Designing an antibody Fv against a TusC sulfur relay protein

The target is a DsrF/TusC family protein from Succinivibrio: MILIVISTSPLKSGVYIQGIEAALNIAESESESVTVFLDSEFSLSVNEETKGDEHVKRLKQLFLLDIDVYSDRPLCLDNISCLSRKELQKNADKEVVF

The starting Fv, with each chain numbered sequentially: VH: EVQLVQSGAEVKKPGESLRISCKGSGYSFTYHPITWVRQMPGKGLEWMGRIHPRNSATNYSPSFQGHVTISADKSISTAYLQWSSLKASDTAMYYCAREANGPSGRFRYWGQGTLVTVSS VL: DIQMTQSPSSLSASVGDRVTITCRASQSISFLLNWYQQKPGKAPKLLIYAASTLQSGVPSRFSGSGSGTDFTLTISSLQPEDFATYYCQQGYINYPATFGQGTKVEIK

Here is the predicted structure of the unmutated complex.
């Protein structure tokens, strides 16, 4: 399993887009499973006031492919639960941070 | 809209062959494995096996290895479950389900089921 | 192979009751456990995945918890439409995937 961590603020850069695209590309590949973890400045940017923002719309593309998405904190989205990064790392062969 | 549509109910005799189908639509068929699940009358769910349509890679439950064949035709977005020689104990409901792209291995989308009745 | 054992096999409860169903794996599956509801004559419906993640469109009275080997599905206030059989399932990276034997919930 490949763990994609998305940490950067969507207000400071577009780096989070590369993380989402990496997850989509891995899911298209049949050879590896993928999990996305949202933390730090990115997870802070996902709240009731930002639900309609571009970064949340892009994030929801992952749900269309039934990609597992977790967060370091409770979010206002149905398809995301809170888990520790350490717990996810136990099942990861590789971790890539964005 | 993601849909899995299965072939209609079947009534067969022991020793006959059968192939049932599961057609996926509303998504890229080769992105997701298709799983087959058996439910005998009044019993629970049993995972039979799965196929990844991109490369036809299969995994079978030990209970079904050698008894059924799982295949797919990606050109028509269809997975198949096949018996070369049915037994009366094959009487059951058979579901196909789409496997998630993640380690949870969840089944969000299910076919409507195909009832197979095998009797003398 | 990973065996999944549900408890109880069946239960009867009244509308408004808190219902708890447990699932035990024969070895650790981390948090990678899913819960389904099946009504008579219908395909199973995914309720919860990855132990605690509520599937979109599922009422908030359903919740899940647990990790490792012990998992719980809770219905906080049972409704008439919750009469069904519930299954846990693991799809941990080692095939085969396996289901629990089911828990039938009957409404008094």

The heavy chain faces an acidic stretch of the target, with Glu28 in a helix and Glu30, Asp66 and Asp68 in loops. The light chain meets target Tyr70, the loop from Asn79 to Leu83 and the helix bearing Asn91.

All structures and binding effects here are computed, and none is measured. Each design is compared with the template, the best design so far.

1. Heavy Tyr31 hydrogen-bonds to target Glu28 and packs against it and Leu65. What does Y31T do?

Prediction: Binding is weaker, with no reliable pose, so the template stays. Threonine may be too short to cover Glu28.

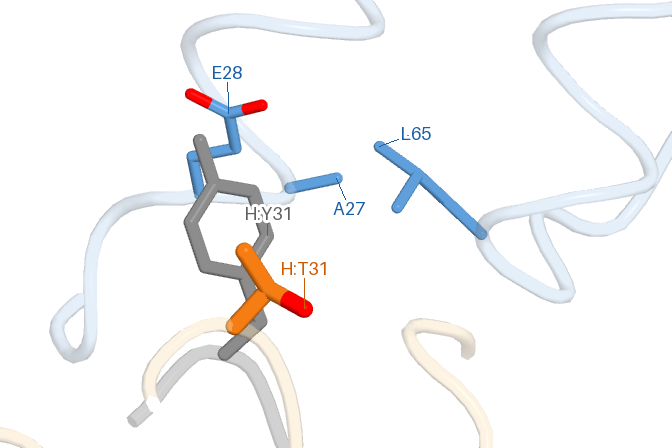
Heavy Y31T near target Ala27, Glu28 and Leu65, with the old side chain gray, the new one orange and the target blue. The close-ups each come from a single predicted structure, whose polar contacts are dashed; only those that persist from model to model count as bonds in the text.

2. Heavy Gly102 grazes target Ser33, Val34, Asp66 and Asp68. How does G102D fare?

Prediction: It ranks far lower, finds no dependable pose and is dropped. Aspartate probably crowds the site and repels the target's carboxylates.

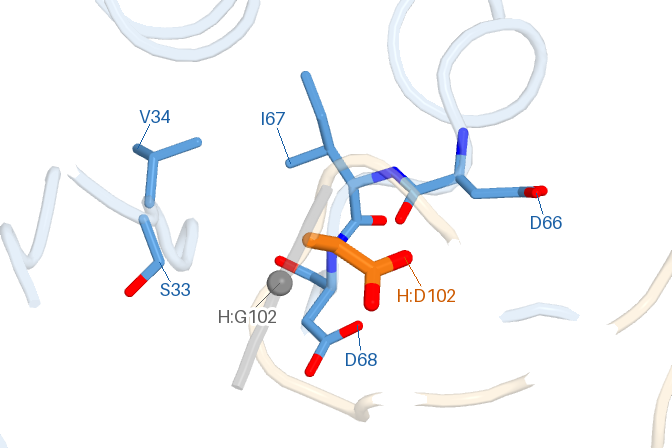
Heavy G102D beside target Ser33, Val34, Asp66 and Asp68.

3. Heavy Ala57 has no steady target contact, while heavy Asn101 packs against target Ala27 and hydrogen-bonds to the backbones of Leu65 and Asp66. What follows from A57N with N101L?

Prediction: Affinity increases, and this becomes the template. Leu101 loses the Leu65 bond but keeps the other contacts, and heavy Arg106 gains a salt bridge to Asp66. Asn57 stays off the target. Leucine may suit nonpolar Ala27, though neither change is tested alone.

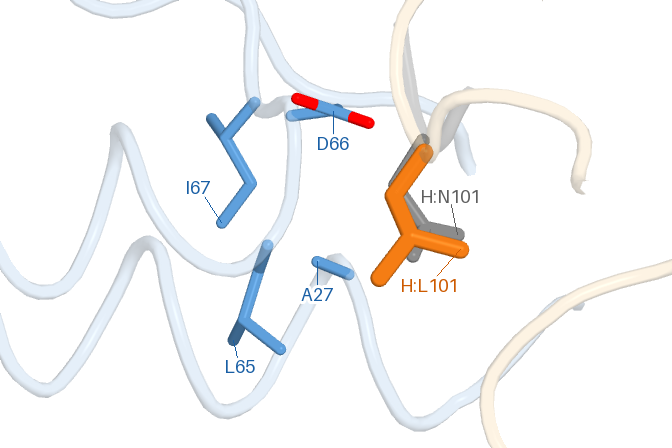
Heavy N101L among target Ala27, Leu65, Asp66 and Ile67.

4. Heavy Ser104 hydrogen-bonds to target Asp68, and heavy Arg106 forms salt bridges with Asp66 and Asp68. What if they change to S104K and R106N?

Prediction: Binding is much weaker and the pose uncertain, so both are discarded. Lysine at 104 probably cannot replace a precisely placed hydroxyl and arginine.

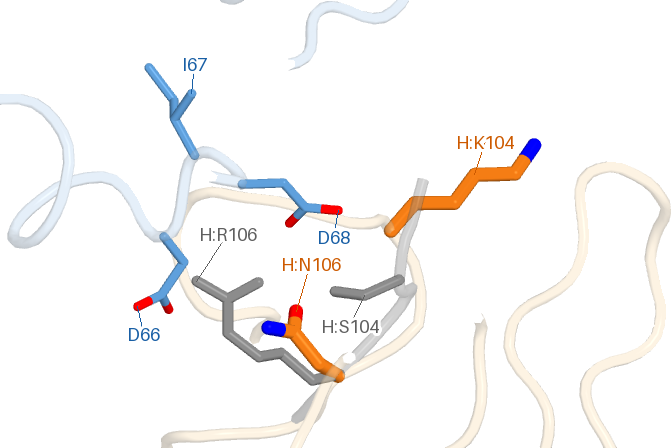
Heavy S104K and R106N by target Asp66, Ile67 and Asp68.

5. Light Ser30 hydrogen-bonds to target Asn91. Does S30D make a difference?

Prediction: Affinity is about the same, and the template stands. Aspartate also bonds to Asn91, so either small polar residue seems adequate.

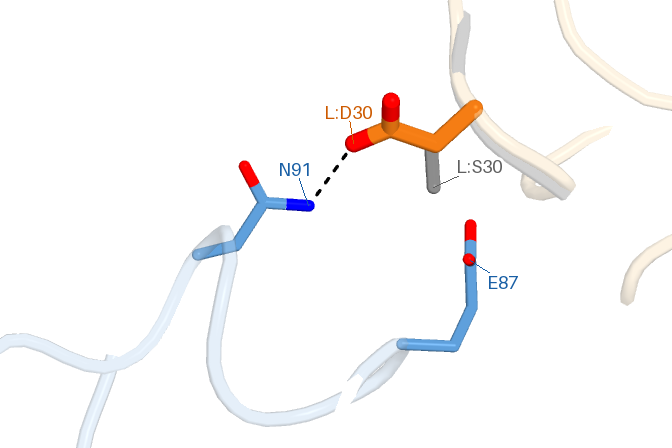
Light S30D near target Glu87 and Asn91.

6. Heavy Ala100 rests against target Asp66. What is the effect of A100V?

Prediction: This is a far poorer binder, without a convincing pose, and alanine stays. Valine's branch may not fit where arginines gather around Asp66.

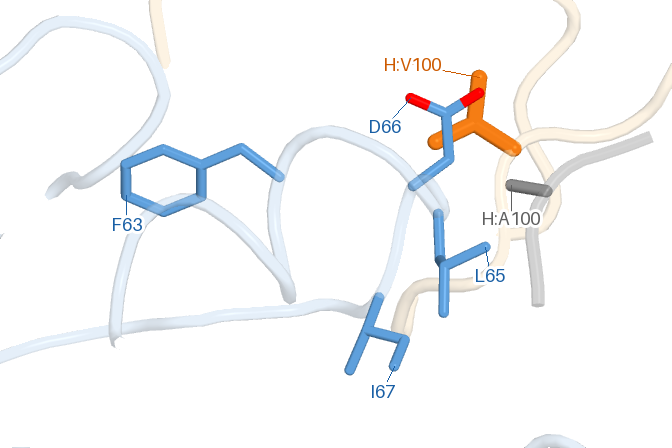
Heavy A100V next to target Phe63, Leu65 and Asp66.

7. Heavy Ser104 bonds to target Asp68, light framework Tyr49 bonds to the backbone of target Asn79, and light Leu54 brushes Asn79. How do heavy S104G and light Y49H and L54Y perform together?

Prediction: The design ranks far lower, with no reliable pose, and is set aside. Losing the serine and Tyr49 hydroxyls could loosen both chains, but the cause is not isolated.

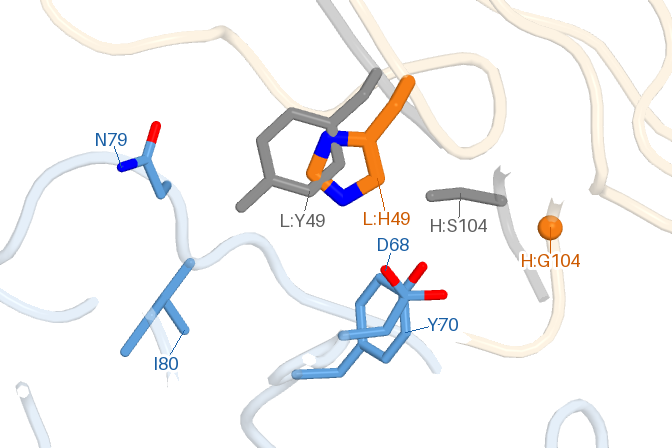
Light Y49H and heavy S104G with target Asp68, Tyr70, Asn79 and Ile80.

8. Heavy Arg98 forms a salt bridge with target Asp66 and bonds to the Leu64 backbone, while heavy Leu101 contacts Ala27 and Asp66. What comes of R98F with L101I?

Prediction: Affinity decreases sharply, no clear pose emerges, and neither is kept. Phenylalanine cannot pair with a carboxylate, though isoleucine's branching may also disturb the loop.

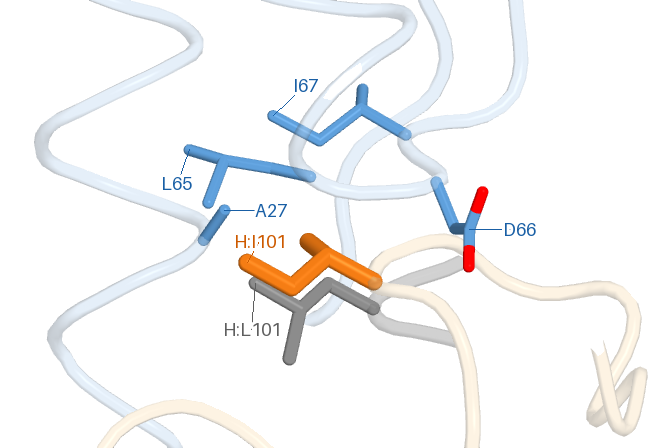
Heavy L101I near target Ala27, Leu65 and Asp66.

9. Heavy Arg54 bonds to the backbone of target Glu28, and light Phe31 packs against target Tyr70, Leu83, Glu87 and Leu88. What about heavy R54H with light F31I?

Prediction: Binding is far weaker and the pose unresolved, leaving the template in place. Histidine may fall short of Glu28, and isoleucine may underfill the largely hydrophobic patch.

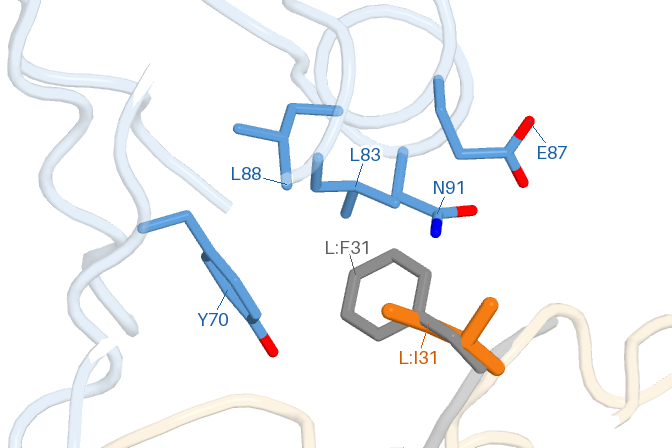
Light F31I facing target Tyr70, Leu83, Glu87 and Leu88.

10. Heavy Arg108 forms a salt bridge with target Asp66, light Ser30 bonds to Asn91, and light Phe31 covers the Tyr70 patch. Where does heavy R108Y with light S30K and F31I rank?

Prediction: It ranks lower and is not adopted. Tyr108 has no steady contact, heavy Arg106 loses its Asp66 salt bridge, and Lys30 and Ile31 pack only against Asn91. Lost charge pairing and the vacated patch probably both contribute.

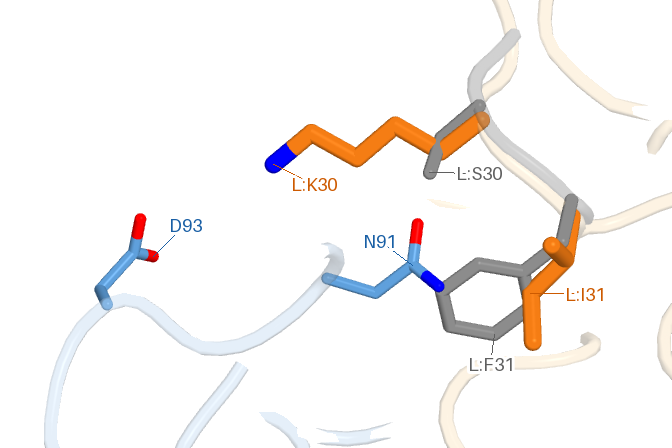
Light F31I and S30K near target Asn91 and Asp93.

11. Heavy Tyr31 still bonds to target Glu28 and lies against it and Leu65. What does Y31L do?

Prediction: Binding is stronger, and leucine enters the template. It packs against Glu28 without the hydrogen bond, and heavy Arg54 gains contact with Glu30. Nonpolar cover reaching further than threonine's may matter more than the hydroxyl.

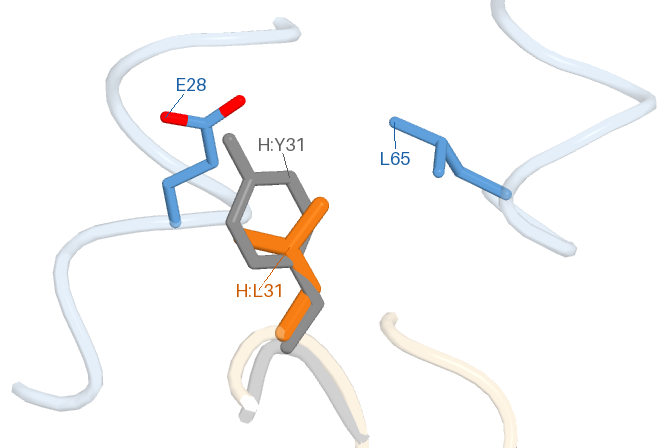
Heavy Y31L beside target Glu28 and Leu65.

12. Heavy Arg108 pairs with target Asp66, light Ser30 bonds to Asn91, and light Tyr49 bonds to the Asn79 backbone. What happens with heavy R108I and light S30A and Y49E?

Prediction: Affinity decreases greatly, with no trustworthy pose, and all are dropped. Each change probably forfeits a polar contact, and glutamate adds negative charge near an acidic target.

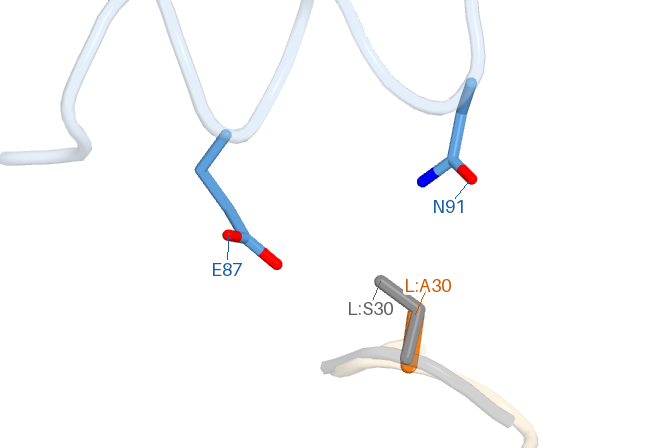
Light S30A near target Glu87 and Asn91.

13. Heavy Asn55 hydrogen-bonds to target Glu30, and light Leu54 barely reaches target Asn79. How does heavy N55T with light L54Y fare?

Prediction: This is a better binder and the new template. Thr55 only grazes Glu30, while Tyr54 forms a backbone-to-backbone bond with Asn79 and light Tyr49 now packs there too. A closer fit around Asn79 may explain the gain, which belongs to the pair.

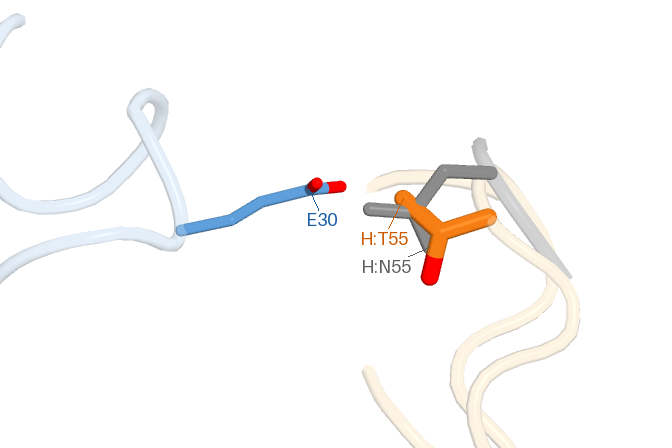
Heavy N55T next to target Glu30.

14. Heavy Tyr109 skims target Asp66, light Ser52 skims Ser81, and light Tyr92 bonds to and packs against Asn91. What results from heavy Y109H with light S52K and Y92S?

Prediction: The design ranks higher, and all three carry forward. Lys52 lies along Ser81 and Leu83 and bonds to the Cys82 backbone. His109 remains marginal, and Ser92 loses steady contact. Lysine's reach is a plausible cause, though it is not isolated.

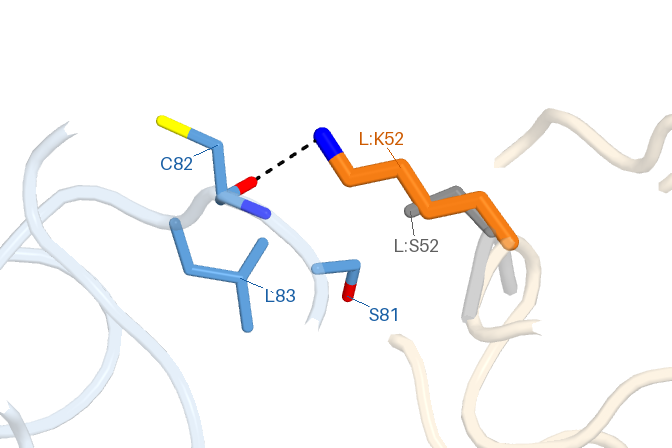
Light S52K along target Ser81, Cys82 and Leu83.

15. Heavy Leu31 packs against target Glu28, heavy Thr55 now bonds to Glu30, and heavy Leu101 contacts Ala27 and the Asp66 backbone. What do L31I, T55V and L101R do?

Prediction: Binding is much weaker, so the template is retained. Ile31 and Val55 still pack, but the Glu30 bond goes. Arg101 bonds to the backbones of Ala27, Ser29 and Glu32 instead of Asp66, and heavy Arg106 loses its Asp66 salt bridge. The new bonds apparently cannot offset these losses.

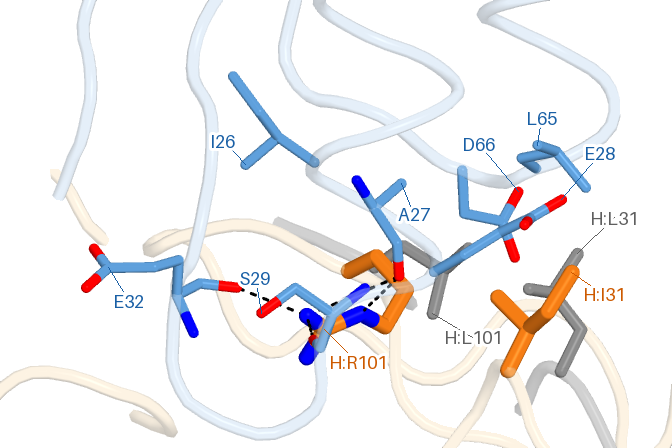
Heavy L101R and L31I near target Ala27, Glu28, Ser29, Glu32 and Asp66.

Design 14 is the best overall, ranking far above the start with a confidently predicted interface. It carries heavy Y31L, N55T, A57N, N101L and Y109H, and light S52K, L54Y and Y92S.

Its sequence: VH: EVQLVQSGAEVKKPGESLRISCKGSGYSFTLHPITWVRQMPGKGLEWMGRIHPRTSNTNYSPSFQGHVTISADKSISTAYLQWSSLKASDTAMYYCAREALGPSGRFRHWGQGTLVTVSS VL: DIQMTQSPSSLSASVGDRVTITCRASQSISFLLNWYQQKPGKAPKLLIYAAKTYQSGVPSRFSGSGSGTDFTLTISSLQPEDFATYYCQQGSINYPATFGQGTKVEIK

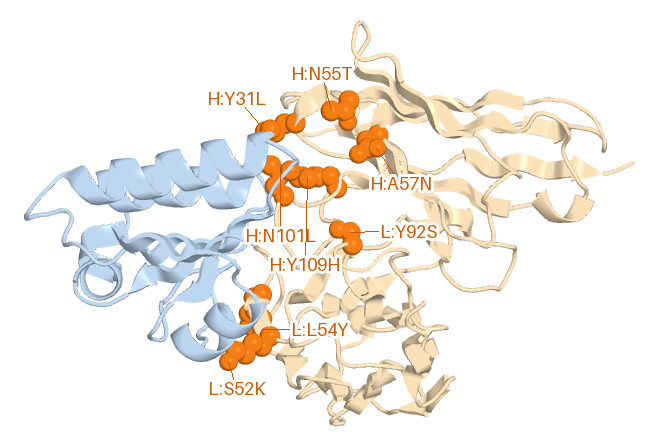
The final complex, with the target pale blue, the binder pale orange and side chains that differ from the start as orange spheres.

What does this target want? The predictions favor heavy Arg98, Arg106 and Arg108 around target Asp66, with Arg106 and Ser104 holding Asp68. They favor small residues at heavy 100 and 102, leucine at heavy 31 and 101, Arg54 near target Glu28, and a polar residue at heavy 55 for Glu30.

On the light chain, they favor Phe31 on the Tyr70 patch, Tyr49 and Tyr54 by target Asn79, long-reaching Lys52 by Cys82, and serine or aspartate at 30 for Asn91. Many of these preferences rest on grouped changes and are tentative. The predictions argue against removing the arginines, enlarging heavy 100 or 102, shrinking light Phe31, or placing a carboxylate beside target Asp66 and Asp68.